The target was the cell division protein ZapA: MSTQAVEIQVLGRILKVNCPTGQEDALREAAKDFDQRLQDLSERTKINNAEQLLMFTGLNICNELHQQRHEQQGNDSNLSNRINALAESLDKALQNQPKR

The starting antibody Fv, with VH and VL each numbered sequentially, was: VH: EVQLVQSGAEVKKPGSSVKVSCKASGYTFTDHDISWVRQAPGQGLEWMGVISALSGDTNYAQKFQGRVTITADESTSTAYMELSSLRSEDTAVYYCARASSTNVFNLEYWGQGTLVTVSS VL: NFMLTQPHSVSESPGKTVTISCTRSSGQIGILNVQWYQQRPGSAPTTVIYENDKRPSGVPDRFSGSIDSSSNSASLTISGLKTEDEADYYCQSGDSRTKVAVFGGGTKLTVL

All structures and binding outcomes described here came from computation, and none was measured.

## VL L32I

The first mutant carried L32I in CDR-L1. The starting design had no reliable placement on ZapA, so no contacts could be assigned to the leucine. Calculations indicated that the change favored complex formation, and the mutant became the baseline, the design to build on and compare against. VL I32 rested against target L11. Since the two side chains are isomers, the gain probably came from shape, with branching next to the backbone suiting this site.

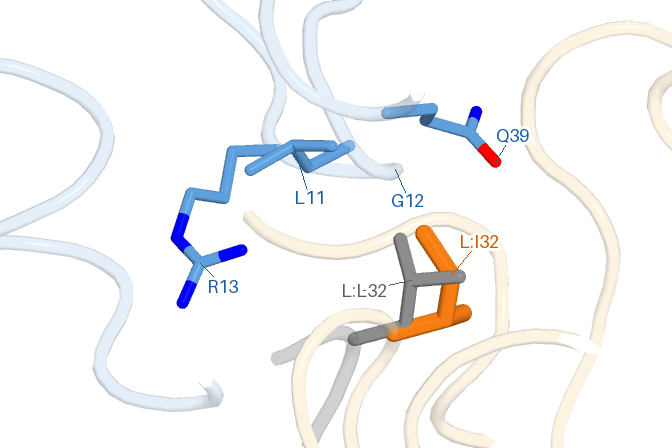
VL L32I, with the old side chain in gray, the new one in orange, and target L11, G12, R13 and Q39 in blue. Here and below, any dashes link polar atoms that lie close in one sampled model; the text follows the consensus of the predictions, so the two can differ.

## VL S96H

S96H replaced a CDR-L3 serine that lay against target L11 and hydrogen-bonded to target D35 and Q39. The mutant was predicted to be the weaker binder and was set aside. Histidine kept those partners and reached target L38, and VL K99 formed a salt bridge with target D35, but VL R97 lost its packing against target Q39. The ring may have crowded its neighbors at a cost that the added contacts did not repay.

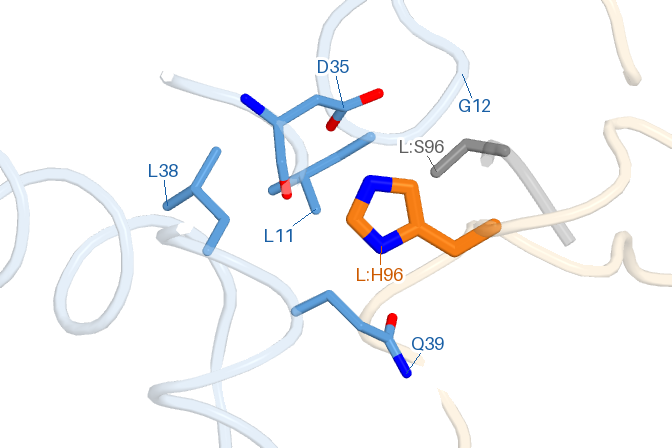
VL S96H beside target L11, D35, L38 and Q39.

## VL I31V

I31V shortened a CDR-L1 residue that touched target L11, N48, N49 and L53 and made a backbone hydrogen bond to target R13. Following the change, the modelled complex was more stable, and I31V joined L32I in the baseline. Valine gave up target N49 and R13 but kept the other partners, while the backbone of VL I29 gained a hydrogen bond to target N48. The smaller side chain perhaps let the loop settle more comfortably.

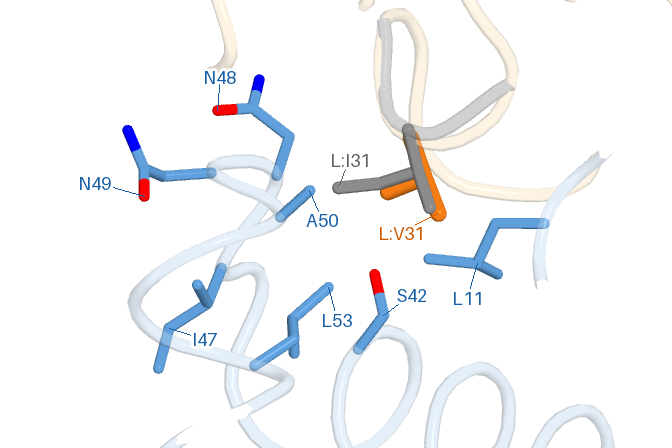
VL I31V among target L11, N48, N49 and L53.

## VH T102K

T102K altered a CDR-H3 residue whose backbone was hydrogen-bonded to that of target I14. Of the baseline and the mutant, neither was computed to bind appreciably better, so threonine stayed. Lysine made the same bond. A contact between main chains asks little of the side chain, which likely explains the tolerance.

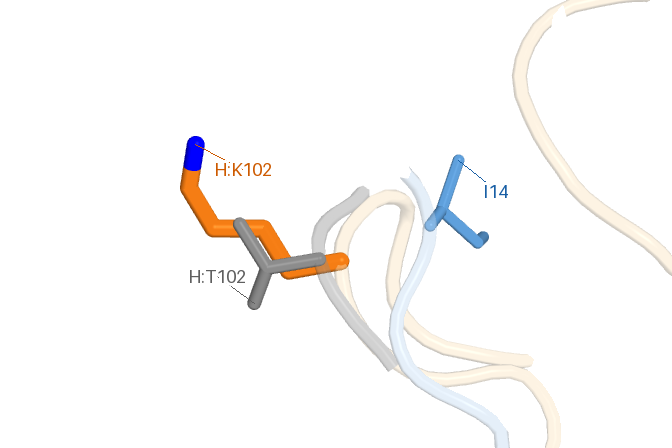
VH T102K next to target I14.

## VL R97K

R97K exchanged one positive residue for another in CDR-L3, where the arginine lay along target Q39 and formed a salt bridge with target E43. With this change, ZapA was expected to find the antibody a looser partner, and the baseline stood. Lysine touched target Q36 and Q39 but made no bridge to E43. Charge alone was apparently insufficient without the reach and broad guanidinium group of arginine.

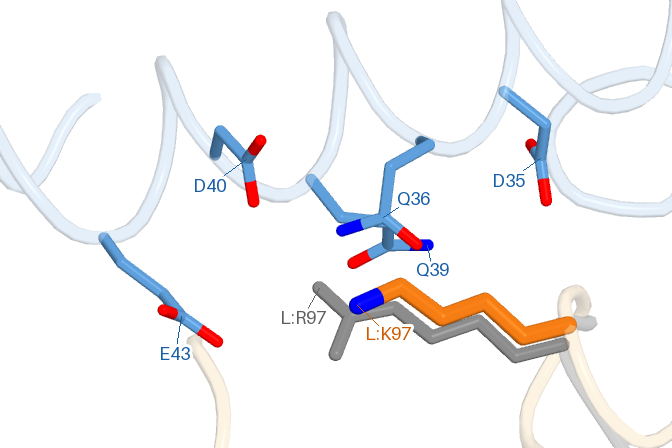
VL R97K with target Q36, Q39 and E43.

## VH V104H

V104H replaced a CDR-H3 valine that contacted target Q9, G12 and I14 and shared a main-chain hydrogen bond with G12. By prediction, the change made binding neither tighter nor looser, and it was not kept. Histidine preserved the main-chain bond and added a hydrogen bond to target Q9, but lost touch with target I14. The backbone of VL V31 also bonded to target R13. The polar gains seemed roughly to offset the lost nonpolar contact.

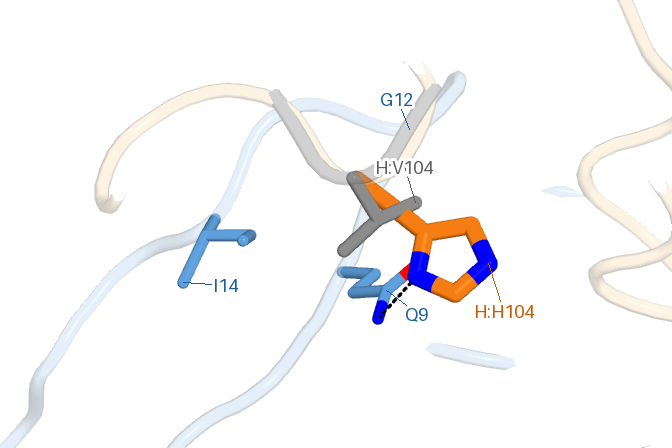
VH V104H alongside target Q9, G12 and I14.

## VL R97F

R97F put an aromatic ring in place of the arginine that engaged target Q39 and E43. Calculations indicated that this strongly disfavored complex formation, so arginine was retained. Phenylalanine still lay against target Q39, and VL K99 picked up a contact with target Q9, but the salt bridge was gone. A nonpolar ring was probably a poor match for this polar, acidic stretch of helix.

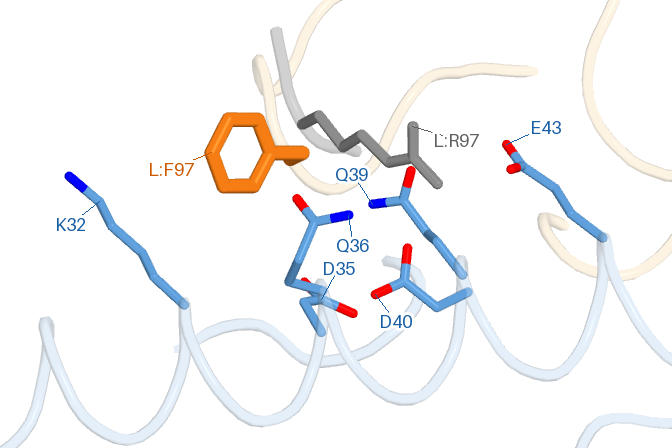
VL R97F near target D35, Q36, Q39 and E43.

## VL S96Y

S96Y introduced tyrosine where serine met target L11, D35 and Q39. Built from the baseline, this mutant was predicted to be a much weaker binder and was dropped. Its position on ZapA was too uncertain for contacts to be read. Tyrosine carries its hydroxyl at the far end of a bulky ring, which plausibly could not fit where serine made its hydrogen bonds.

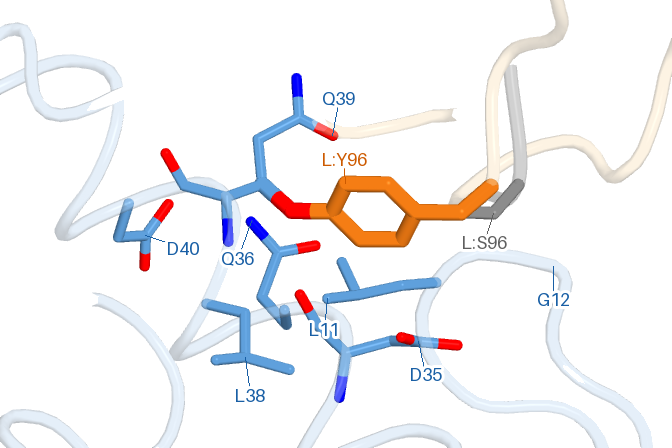
VL S96Y with target L11, D35, L38 and Q39.

## VL S96M

S96M substituted a flexible, nonpolar side chain for the same serine, the hydrogen-bond partner of target D35 and Q39. Afterward the computed complex was far less stable, and serine stayed. Methionine touched target L11, L38 and Q39 but made neither hydrogen bond. Although VL K99 gained a salt bridge with target D35, VL I29 lost its bond to target N48 and VL V31 its contact with target L11. Every larger residue tried here had fared worse, suggesting limited room, and histidine may have suffered least because it kept the hydrogen bonds.

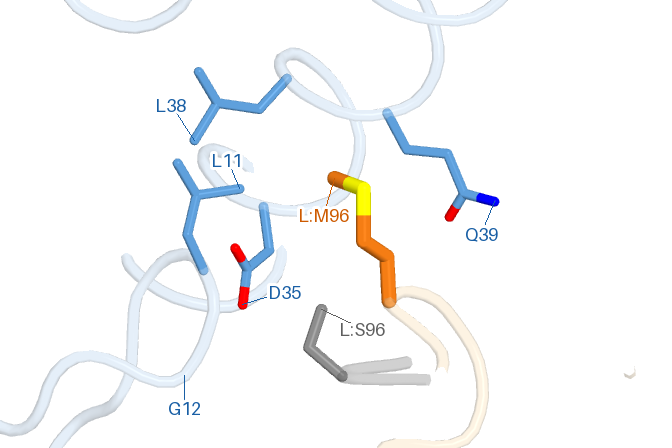
VL S96M among target L11, D35, L38 and Q39.

## VL V31H

V31H placed a polar ring where valine nestled against target L11, N48 and L53. Of the two designs, the baseline was by far the better predicted binder and was kept. The mutant had no dependable bound arrangement. Given that valine had also outperformed isoleucine, the space beside the two target leucines appeared to suit a compact, nonpolar group.

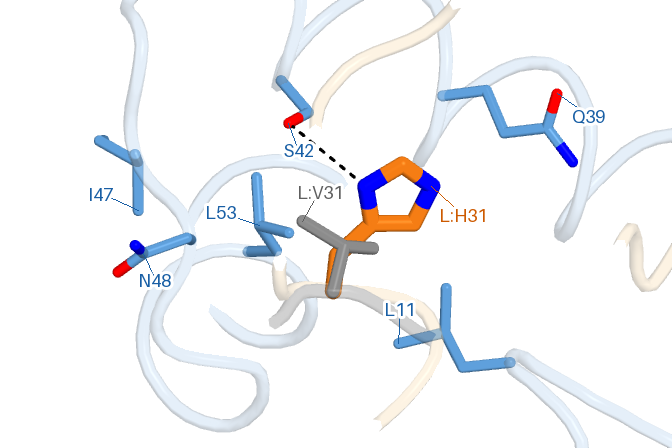
VL V31H beside target L11, N48 and L53.

## VL I32F

I32F enlarged the CDR-L1 residue that rested on target L11. With phenylalanine there, the antibody was expected to be a much looser partner for ZapA, and the change was rejected. As with the original leucine, no convincing placement emerged. All three residues are hydrophobic, so the preference for isoleucine probably reflected its particular shape.

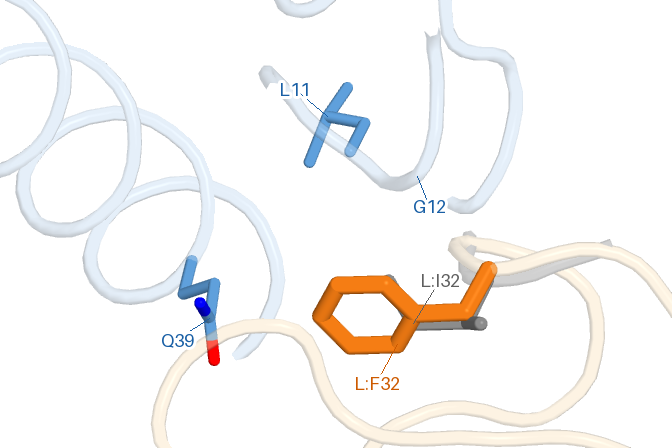
VL I32F near target L11, G12 and Q39.

## VL R97Y

R97Y replaced the arginine spanning target Q39 and E43 with a hydroxyl-bearing ring. The change was predicted to loosen binding greatly, and the baseline was unaltered. Tyrosine touched only target Q36. Lysine, phenylalanine and tyrosine had all forfeited the bridge to target E43, and the uncharged pair had fared worst, pointing to a need for both charge and reach.

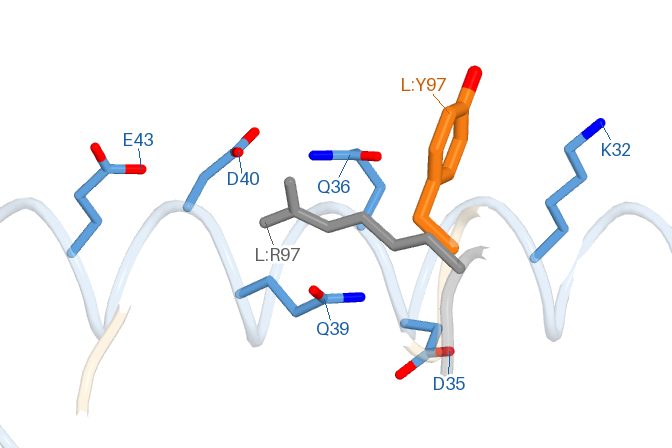
VL R97Y alongside target Q36, Q39 and E43.

## VL G30T

G30T added a branched side chain to a CDR-L1 glycine that only grazed target N48. Calculations indicated that complex formation was heavily disfavored, so glycine remained. The mutant could not be placed with any certainty, and so faint a contact did not explain so large a loss. The loop may have needed the small size or backbone freedom of glycine.

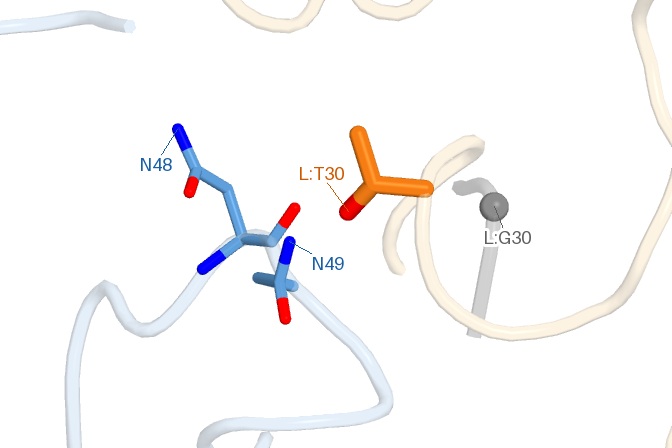
VL G30T next to target N48 and N49.

## VH L54E

L54E brought a negative charge into CDR-H2, where leucine made only glancing contact with target E7. The mutant was modelled as neither a stronger nor a weaker binder, and leucine was kept. The glutamate lay close to the like charge of target E7. Any repulsion seemed to cost little, perhaps because water screened it.

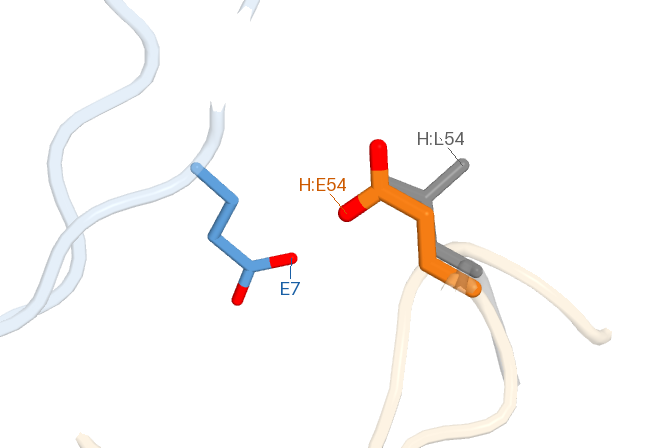
VH L54E beside target E7.

## VL I29Q

I29Q changed a CDR-L1 residue whose backbone was hydrogen-bonded to target N48. Following the change, the predicted complex was much less stable, and the baseline stood. No trustworthy binding geometry was obtained. A backbone bond does not by itself explain a side-chain preference, but isoleucine may have braced the loop through hydrophobic packing that glutamine could not supply.

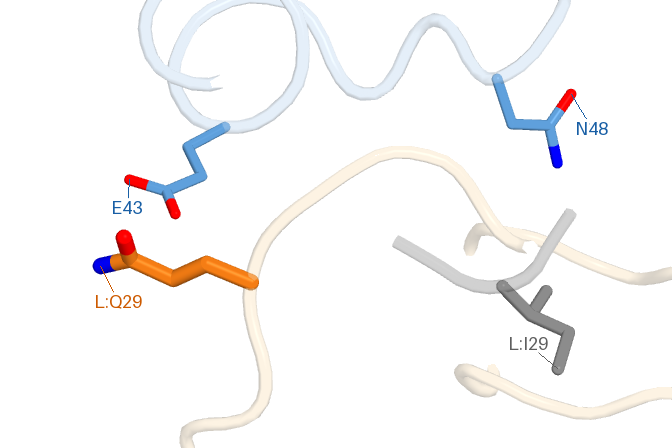
VL I29Q, laid onto the baseline pose, with target E43 and N48.

## VL I29Y

I29Y set an aromatic residue at the same position, whose main chain bonded to target N48. Between baseline and mutant, the computed advantage lay heavily with the baseline, which was retained. The mutant's contacts could not be assigned reliably. With glutamine and tyrosine both poorly tolerated, the loop likely depended on an aliphatic side chain of moderate size.

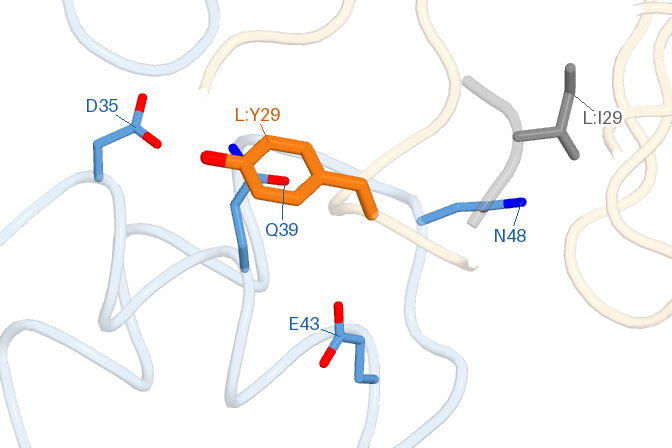
VL I29Y, superimposed on the baseline pose, with target D35, Q39, E43 and N48.

## VH D33F

D33F replaced a CDR-H1 aspartate that had no consistent contact with ZapA. With this change, the target was expected to find the antibody a tighter partner, and the mutant became the baseline. Phenylalanine lay against target E7 and I14. In addition, VH S52 hydrogen-bonded to target E7, VH L54 met target K16, and VL K99 met target Q9. The ring probably filled unused space over the target's strands, and removing a negative charge near target E7 may also have helped.

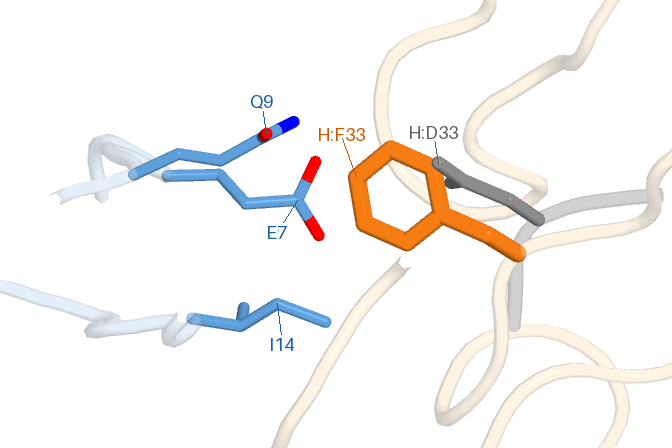
VH D33F with target E7, Q9 and I14.

## What ZapA asked of a binder

The best design combined VL L32I, VL I31V and VH D33F. It was predicted to bind far better than the starting antibody, although its modelled interface was only moderately certain.

Its sequence was: VH: EVQLVQSGAEVKKPGSSVKVSCKASGYTFTDHFISWVRQAPGQGLEWMGVISALSGDTNYAQKFQGRVTITADESTSTAYMELSSLRSEDTAVYYCARASSTNVFNLEYWGQGTLVTVSS VL: NFMLTQPHSVSESPGKTVTISCTRSSGQIGVINVQWYQQRPGSAPTTVIYENDKRPSGVPDRFSGSIDSSSNSASLTISGLKTEDEADYYCQSGDSRTKVAVFGGGTKLTVL

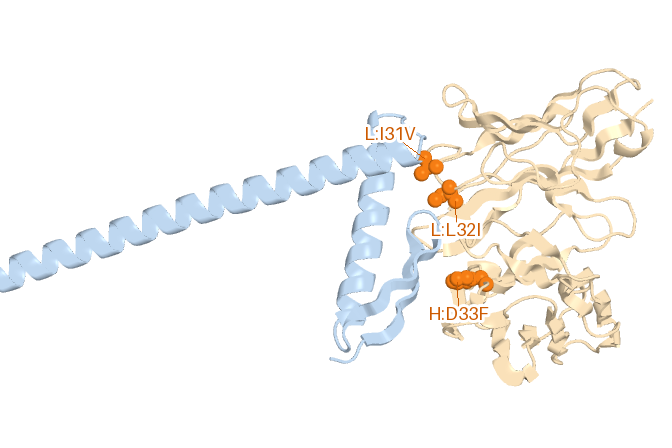
The whole final complex, with ZapA in pale blue, the antibody in pale orange, and the side chains that differ from the start as orange spheres.

Around target L11, the predictions favored compact, branched hydrophobic residues: valine at VL 31, which also reached target N48 and L53, and isoleucine at VL 32. They favored keeping VL I29 and G30 as well, probably to preserve the shape of that loop. Along the target helix, they preferred a small hydrogen-bonding serine at VL 96 for D35 and Q39, and arginine at VL 97 for the salt bridge with E43.

Over the target's strands, the predictions favored an aromatic ring at VH 33 against E7 and I14, while VH D31 paired with target K16. VH 102 and 104 held the backbone of target I14 and G12 and, like VH 54, tolerated the one change each received without benefit. The predictions argued against extra bulk at VL 30, 31, 32 and 96, polar or aromatic replacements at VL 29, and loss of the VL 97 salt bridge, even when a change brought new contacts elsewhere.